# Swapping residues in a nanobody against a YbaB/EbfC protein

The target is a YbaB/EbfC DNA-binding family protein from Actinomycetaceae.

Target sequence: MNPEETYSAIENLLNEWQSQAEQKAIDSQKLVDDIAQVEVVAESQDRCVRVVVDSNGALTDLTLSEDMYDYEPGELAGTILDLFTQARSDVADQVRDLTSAAWGADSPDVEATMRSYRSPNRG

Starting nanobody, numbered sequentially along the chain: EVQLQASGGGLVQAGGSLRLSCAASRSLAGIKEMGWYRQAPGKQRELVASIDDGGRTRYPDSVKGRFAISRDNAENTVYLQMNSLKPEDTAVYYCNTLDERNLLFWGQGTQVTVSS

Here is the predicted structure of the unmutated complex.
């Protein structure tokens, strides 16, 4: 192989590596954006209580209807907490679905990501 | 996962009417709720109208009687009819869906400007 053929082969390999890195960066940014946009709603059966939880597990909205006056205060508080817990679990499920689709269900990166979503008191 | 295309915004004089459309990328079968929200500069996003899969609607007092939400399952589209428009209705309007997994998806905003 002459020097010009060797130089051309090296240049083609470097261009291919650059293209692969650029696509990986695009795919990674899409995943980050998709996760950041996750929002989950949980609502009581009577539709009196509605909570919205974002991708960080934060409660971003709480809506109570006029039917709230039919609740005892402790019952209402318990319903809100149950819905919040359910919504956080649904956020975690959606994040697992997104990361599994992007990286494969058996990827160690999926499990590493999911540690931050599973148990607030177990890190 | 659900793509929403909002349209129908524009400039209108006070007292006028506009109809916003929100086309979904999928069938509305299984969609639990669709809604319209608005955000004016310096204000928080607020509900304008929602309609659930049973046809029940909800409106805040600020628009009740002037705005009407409807859905067309055949066209996978939700509409917001806005009548008797006021300058305070000026905002970017967003549609959203709540899917069968309780996930919210938002469309891009459409600008509504009401001049006096």
């Amino acid at each position: 192989m002459n020097p010009e053929e060797t130089y051309s082969a090296i240049e083609n390999l470097l261009n291919e590596w650059q293209s692969q890195a650029e696509q990986k960066a695009i795919d990674s940014q899409k995943l980050v954006d998709d996760i950041a946009q996750v929002e989950v709603v949980a609502e009581s059966q009577d539709r009196c209580v509605r909570v919205v939880v974002d991708s960080n597990g934060a409660l971003t909205d709480l809506t109570l209807s006029e039917d709230m006056y039919d609740y005892e205060p402790g019952e209402l508080a318990g319903t809100i907490l149950d819905l919040f817990t359910q919504a956080r679990s649904d956020v975690a499920d959606q994040v697992r679905d997104l990361t599994s689709a992007a990286w494969g269900a058996d990827s160690p990166d999926v499990e590493a990501t999911m540690r931050s979503y599973r148990s607030p008191n177990r890190g | 996962e659900v793509q929403l295309q909002a349209s129908g915004g524009g400039l209108v004089q006070a007292g006028g009417s506009l109809r916003l459309s929100c086309a979904a990328s999928r069938s509305l079968a299984g969609i639990k709720e669709m809604g319209w929200y608005r955000q004016a500069p310096g204000k928080q996003r607020e509900l304008v109208a929602s309609i659930d899969d049973g046809g029940r609607t909800r409106y805040p007092d600020s628009v009740k009687g002037r705005f009407a939400i409807s859905r067309d399952n055949a066209e996978n589209t939700v509409y917001l009819q806005m009548n008797s428009l006021k300058p305070e209705d000026t905002a970017v309007y967003y549609c959203n869906t709540l899917d069968e997994r309780n996930l919210l998806f938002w469309g891009q905003g459409t600008q509504v400007t009401v001049s006096s």

All structures and binding effects here are computed predictions, not measurements.

## Mutant 1

The binder's E33, in CDR1, forms a salt bridge with target R50. In CDR2, D53 has no lasting contact, and in CDR3, L103 rests against target Q94. Should the combination of E33Y, D53Q and L103S be avoided?

Result: Yes, predicted binding drops sharply, and no reliable complex emerges. Losing the charge pair or the nonpolar contact could explain this, but the swaps cannot be separated. The starting design remains the baseline.

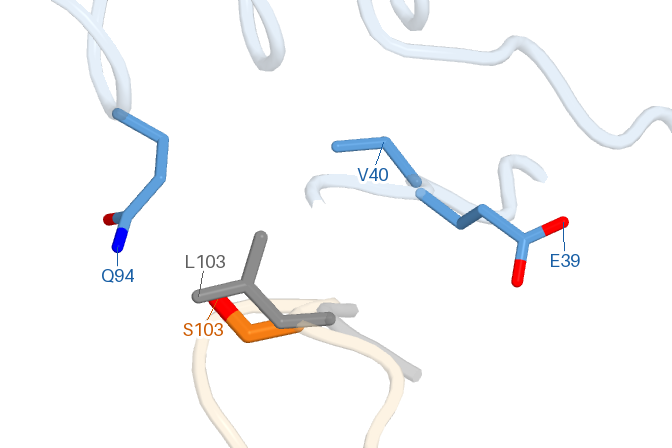
L103S overlaid on the earlier design's pose near target E39, V40 and Q94, with the old side chain gray, the new one orange and target residues blue. Dashes in these pictures mark polar contacts in a single prediction; the description keeps to bonds found in a majority of the models.

## Mutant 2

In CDR2, D52 pairs with R47 on a target loop, while the binder's R56 puts a positive charge near that same arginine. Assess whether D52Y with R56S damages binding.

Result: It doesn't; predicted binding improves. Y52 lies against R47 and hydrogen-bonds to target E43, and S56 hydrogen-bonds to R47. The ring's broad surface and the relief of repulsion probably outweigh the lost salt bridge, even though binder E33 now sits near the like-charged E43. Both swaps enter the baseline.

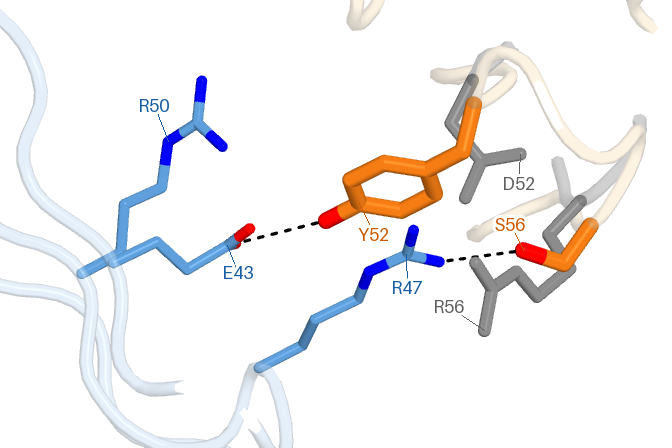
D52Y and R56S beside target E43, R47 and R50.

## Mutant 3

G54 in CDR2 makes no regular contact, and L103 touches Q94 on a target helix. L104 lies over E39 and V41 on a target strand, its backbone hydrogen-bonded to that of E39. Is binding better after G54D, L103I and L104R, or not?

Result: Better, yes, by prediction. D54 forms a salt bridge with R47, and I103 still touches Q94. R104 keeps the backbone bond and V41 contact and adds a salt bridge to E39, although it nears target R50. Binder N102 gains a hydrogen bond to target D90, Y52 settles against E43, and S56 loses its bond to R47. The new charge pairs are the likely benefit, and all three swaps carry forward.

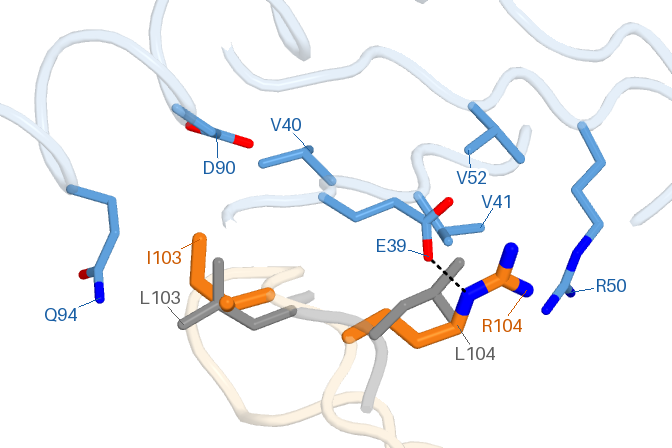
L104R and L103I among target E39, V41, R50 and Q94.

## Mutant 4

In CDR3, R101 hydrogen-bonds to target Q94 and pairs with target D97. N102 bonds to V41 through its backbone and also to D90, while R104 holds E39. Does making R101L, N102D and R104K impair binding?

Result: Yes, predicted binding is severely impaired, with no dependable placement of the nanobody. Leucine cannot pair with D97, and aspartate at 102 would face the acidic D90, so either could be responsible. The baseline stays.

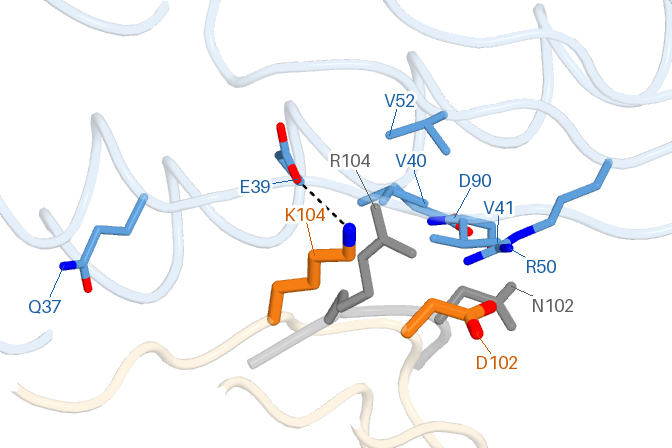
R104K and N102D near target E39, V41, R50 and D90.

## Mutant 5

The binder's Y52 contacts target E43 and R47, I103 touches Q94, and R104 pairs with E39. Should Y52D, I103V and R104L together be avoided?

Result: Yes, modelled binding falls far below the baseline. D52 pairs with R47, but D54 stops doing so, and binder R58 approaches that arginine. V103 still meets Q94. L104 keeps the backbone bond and covers target E39, V41 and V52, but the E39 salt bridge and N102's bond to D90 are gone. Extra nonpolar contact apparently cannot repay these losses.

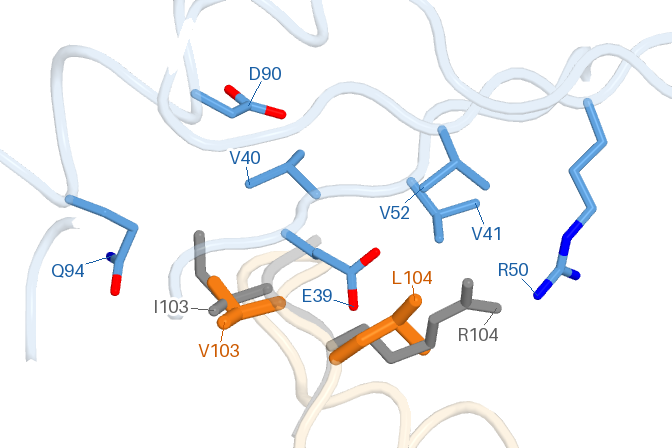
R104L and I103V with target E39, V41, V52 and Q94.

## Mutant 6

E33 pairs with target R50, L98 in CDR3 leans on target V41, and R104 spans E39 and V41. Assess whether E33D, L98G and R104V damage binding.

Result: They do; predicted binding suffers badly, and the docking becomes uncertain. Every swap shortens a side chain, so the binder may fall short of R50 and leave V41 uncovered. None is kept.

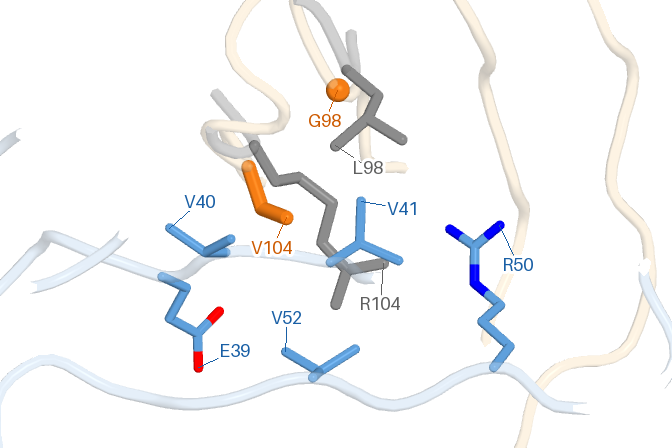
R104V and L98G near target E39, V41 and R50.

## Mutant 7

Y52 sits against target E43 and R47, I103 against Q94, and R104 against E39 and V41. Is binding better after Y52D, I103L and R104L, or not?

Result: No, it is predicted to be much worse than the baseline. D52 finds no stable partner, L103 touches Q94, and L104 lies as in mutant 5. The D54–R47 and N102–D90 links vanish again. Since the outcome is similar with valine or leucine at 103, the shared swaps at 52 and 104 are the likelier cause.

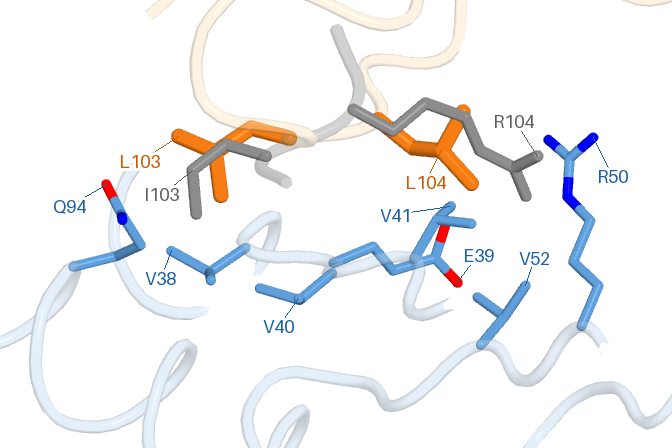
R104L and I103L beside target E39, V41, V52 and Q94.

## Mutant 8

Y52 hydrogen-bonds to target E43 and lies along R47, while N102 links to target V41 and D90. Does Y52T with N102D impair binding?

Result: Yes, the prediction is far poorer than the baseline and gives no trustworthy arrangement. Threonine lacks the ring's reach. Aspartate is shaped like asparagine but has no side-chain amide to donate a hydrogen bond, and it would probably repel D90.

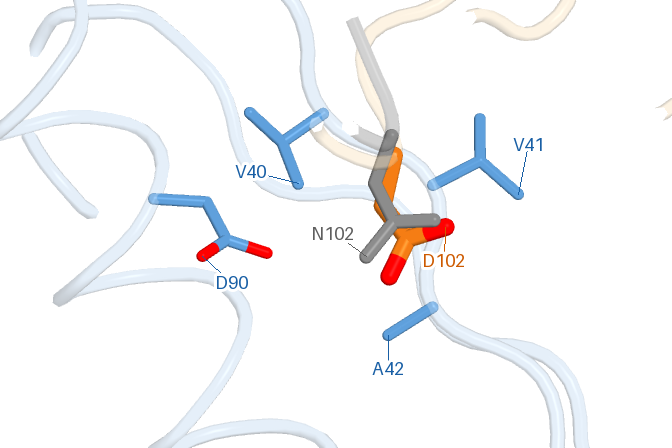
N102D overlaid on the earlier design's pose near target V41 and D90.

## Mutant 9

In the baseline, R58 of CDR2 forms a salt bridge with target E43 while lying near R50. R101 engages Q94 and D97, and N102 engages V41 and D90. Should R58D, R101W and N102H as a set be avoided?

Result: Yes, expected binding drops steeply, and the complex is poorly defined. The binder gives up positive charges facing E43 and D97, and the new rings may crowd CDR3. The baseline is unchanged.

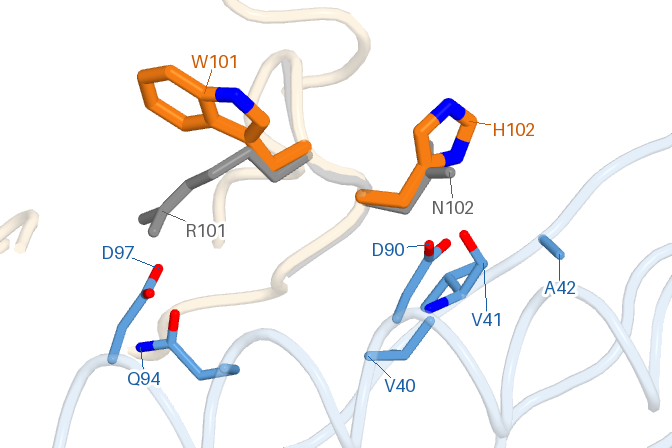
R101W and N102H overlaid on the earlier design's pose by target V41, D90, Q94 and D97.

## Mutant 10

The binder's R58 and R101 pair with target E43 and D97, respectively. Assess whether R58L with R101V damages binding.

Result: It does; computed binding is far weaker than the baseline's, with no convincing docked structure. N102 is intact here, which suggests that at least one of these arginines matters in its own right. Nonpolar side chains cannot replace their charge pairing.

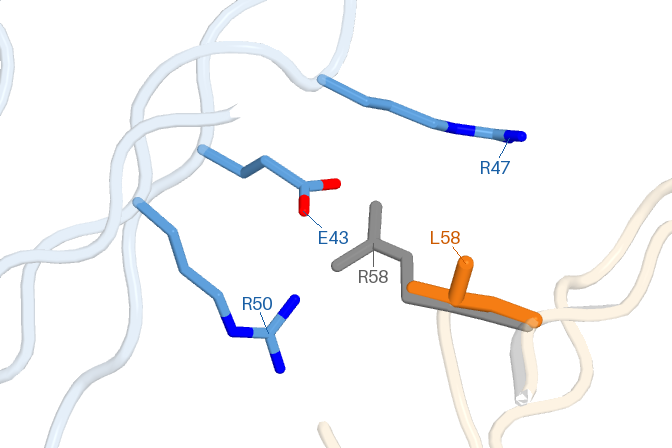
R58L overlaid on the earlier design's pose near target E43, R47 and R50.

## Mutant 11

S56 only grazes target R47, L98 contacts V41, and R101 reaches Q94 and D97. Is binding better after S56Q, L98Y and R101E, or not?

Result: No, it is predicted to be much worse, and the nanobody's position is left in doubt. Glutamate at 101 would turn attraction to D97 into repulsion, and tyrosine may be too large beside V41. The baseline stands.

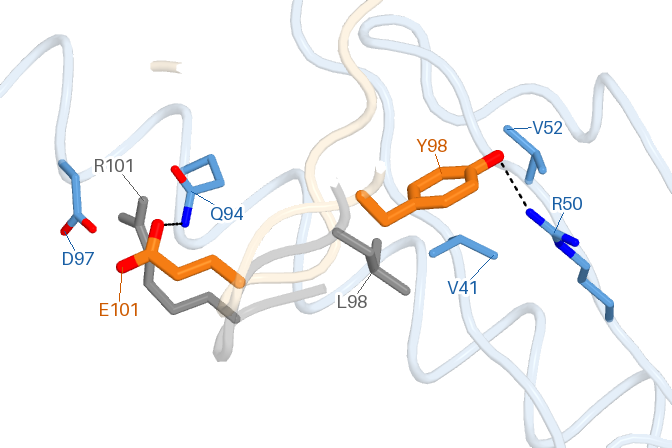
L98Y and R101E near target V41, Q94 and D97.

## Mutant 12

Y52 contacts target E43 and R47, N102 bonds to V41 and D90, and R104 pairs with E39. Does the trio Y52E, N102L and R104K impair binding?

Result: Yes, predicted binding falls far below the baseline, without a credible binding mode. Glutamate at 52 may repel E43, and leucine's side chain cannot bond to D90. Lysine preserves the charge at 104, but its effect is hidden by the other swaps.

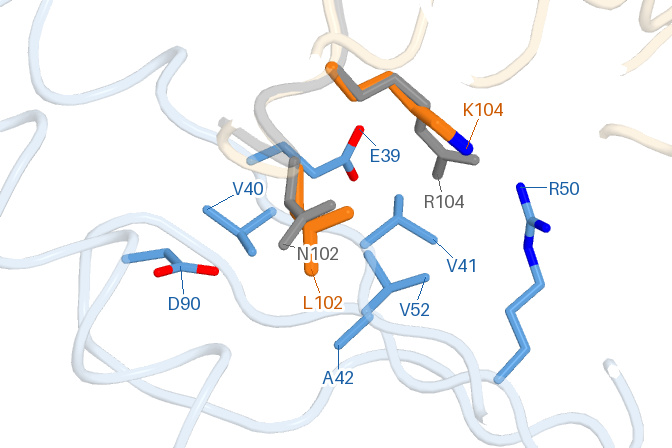
R104K and N102L overlaid on the earlier design's pose near target E39, V41 and D90.

## Mutant 13

Y52 lies against target E43 and R47, and S56 is at the fringe of R47. Should Y52D with S56R be avoided?

Result: Yes, modelled binding drops, so the baseline stays. D52 regains its salt bridge with R47, but binder R56 and R58 both put positive charge nearby. This reversal of mutant 2 supports the tyrosine and serine as a pair. The loss is smaller than in mutants 5 and 7, hinting that R104L contributed there.

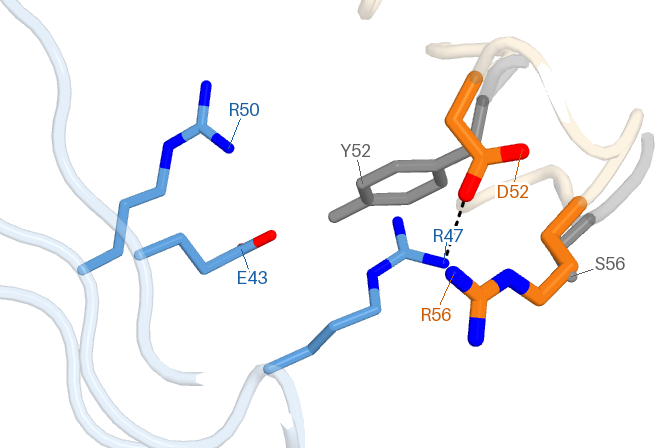
Y52D and S56R beside target E43, R47 and R50.

## Mutant 14

Y52 hydrogen-bonds to target E43 and leans on R47, while R101 binds Q94 and D97. Assess whether Y52W with R101K damages binding.

Result: It doesn't; predicted binding is about the same. W52 also bonds to E43 and lies against R47, and K101 keeps both of the arginine's partners. Binder R58 is no longer close to target R50. An aromatic hydrogen-bond donor at 52 and a positive charge at 101 seem to be what count. With no clear gain, neither swap is adopted.

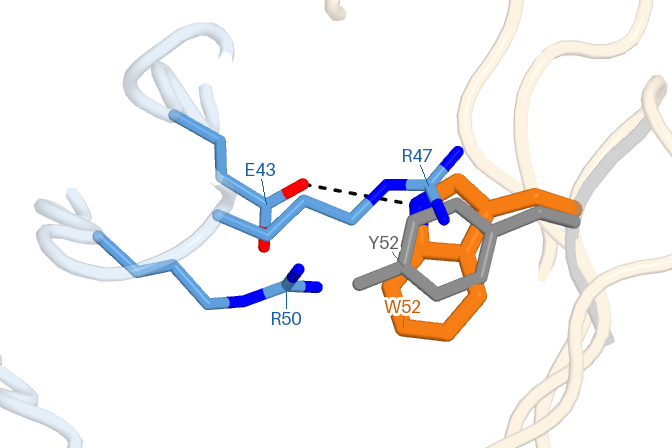
Y52W with target E43, R47 and R50.

## Mutant 15

S56 has only slight contact with target R47, L98 rests on V41, and R104 pairs with E39. Is binding better after S56W, L98I and R104W, or not?

Result: No, it is expected to be far worse than the baseline. W56 lies against R47, I98 meets V41, and W104 covers target E39, V41 and V52 while keeping the backbone bond. In the binder's framework, Y37 bonds to R50 and R45 pairs with E39. However, R104's salt bridge is gone, along with the R101–Q94 and N102–D90 bonds. The added bulk may pull CDR3 out of line with the helix.

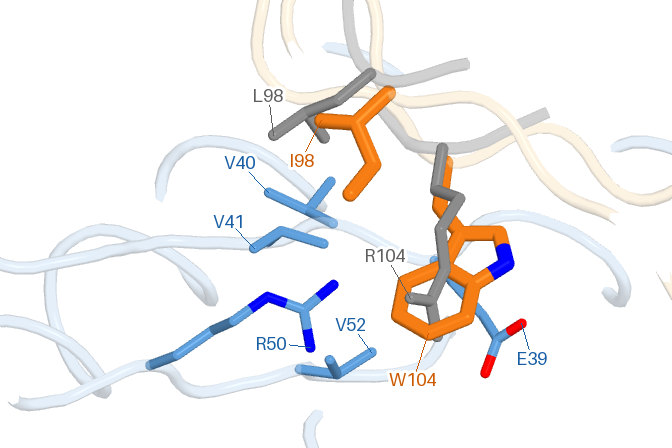
R104W and L98I near target E39, V41, R50 and V52.

## Mutant 16

Within CDR3, L98 touches target V41, D99 has no consistent partner, and R101 binds Q94 and D97. Does making L98V, D99N and R101K impair binding?

Result: No, it improves predicted binding. V98 still touches V41, N99 has no regular contact, and K101 keeps the D97 salt bridge without the Q94 bond. N102 now nestles against V41, and S56 again bonds to R47. The contacts do not fully explain the gain, though a smaller side chain at 98 or less negative charge near an acidic target may help. All three swaps join the baseline.

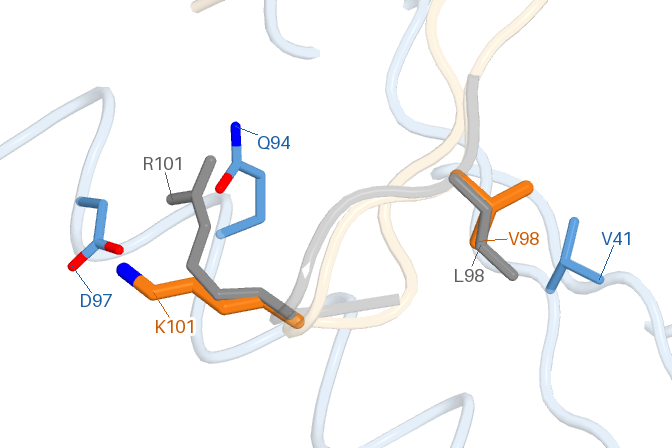
R101K and L98V with target V41, Q94 and D97.

## Mutant 17

E33 pairs with target R50 while sitting near E43, and R58 now lies against R50 despite their like charges. Should E33K with R58K be avoided?

Result: Yes, predicted binding drops far below the baseline, and no well-supported complex forms. R58K preserves charge, so the reversal at 33, which sets lysine against R50, is the more obvious suspect, though it is not isolated.

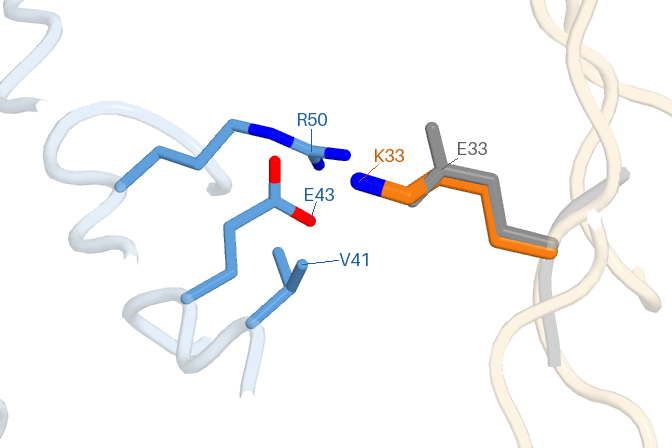
E33K overlaid on the earlier design's pose near target V41, E43 and R50.

## The best design and what the target wants

The best design is mutant 16, predicted to bind far better than the start and with a confidently modelled interface. It carries D52Y, G54D, R56S, L98V, D99N, R101K, L103I and L104R.

Final sequence: EVQLQASGGGLVQAGGSLRLSCAASRSLAGIKEMGWYRQAPGKQRELVASIYDDGSTRYPDSVKGRFAISRDNAENTVYLQMNSLKPEDTAVYYCNTVNEKNIRFWGQGTQVTVSS

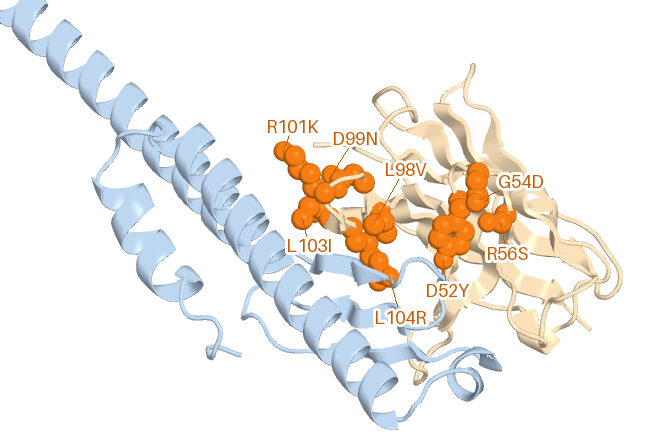
The final complex, with the target pale blue, the binder pale orange and side chains that differ from the start as orange spheres.

The predictions favor a CDR3 that lies along the target's strand, with backbone bonds from 102 to V41 and from 104 to E39, supported by framework W106 bonding to E39. They favor a modest aliphatic side chain at 98 against V41 and another at 103 against Q94. The nearby acids call for lysine or arginine at 101 for D97, asparagine at 102 for D90, and arginine at 104 for E39.

Around target E43, R47 and R50, the predictions favor glutamate at 33, tyrosine or tryptophan at 52, aspartate at 54, serine at 56 and arginine at 58.

They disfavor removing the positive charge at 101, trading R104 for a nonpolar residue, losing the ring at 52, or crowding R47 with positive charge. Every mutant that alters E33, R58 or N102 also fares far worse in prediction. Because swaps always come in groups, these preferences are inferences from recurring patterns.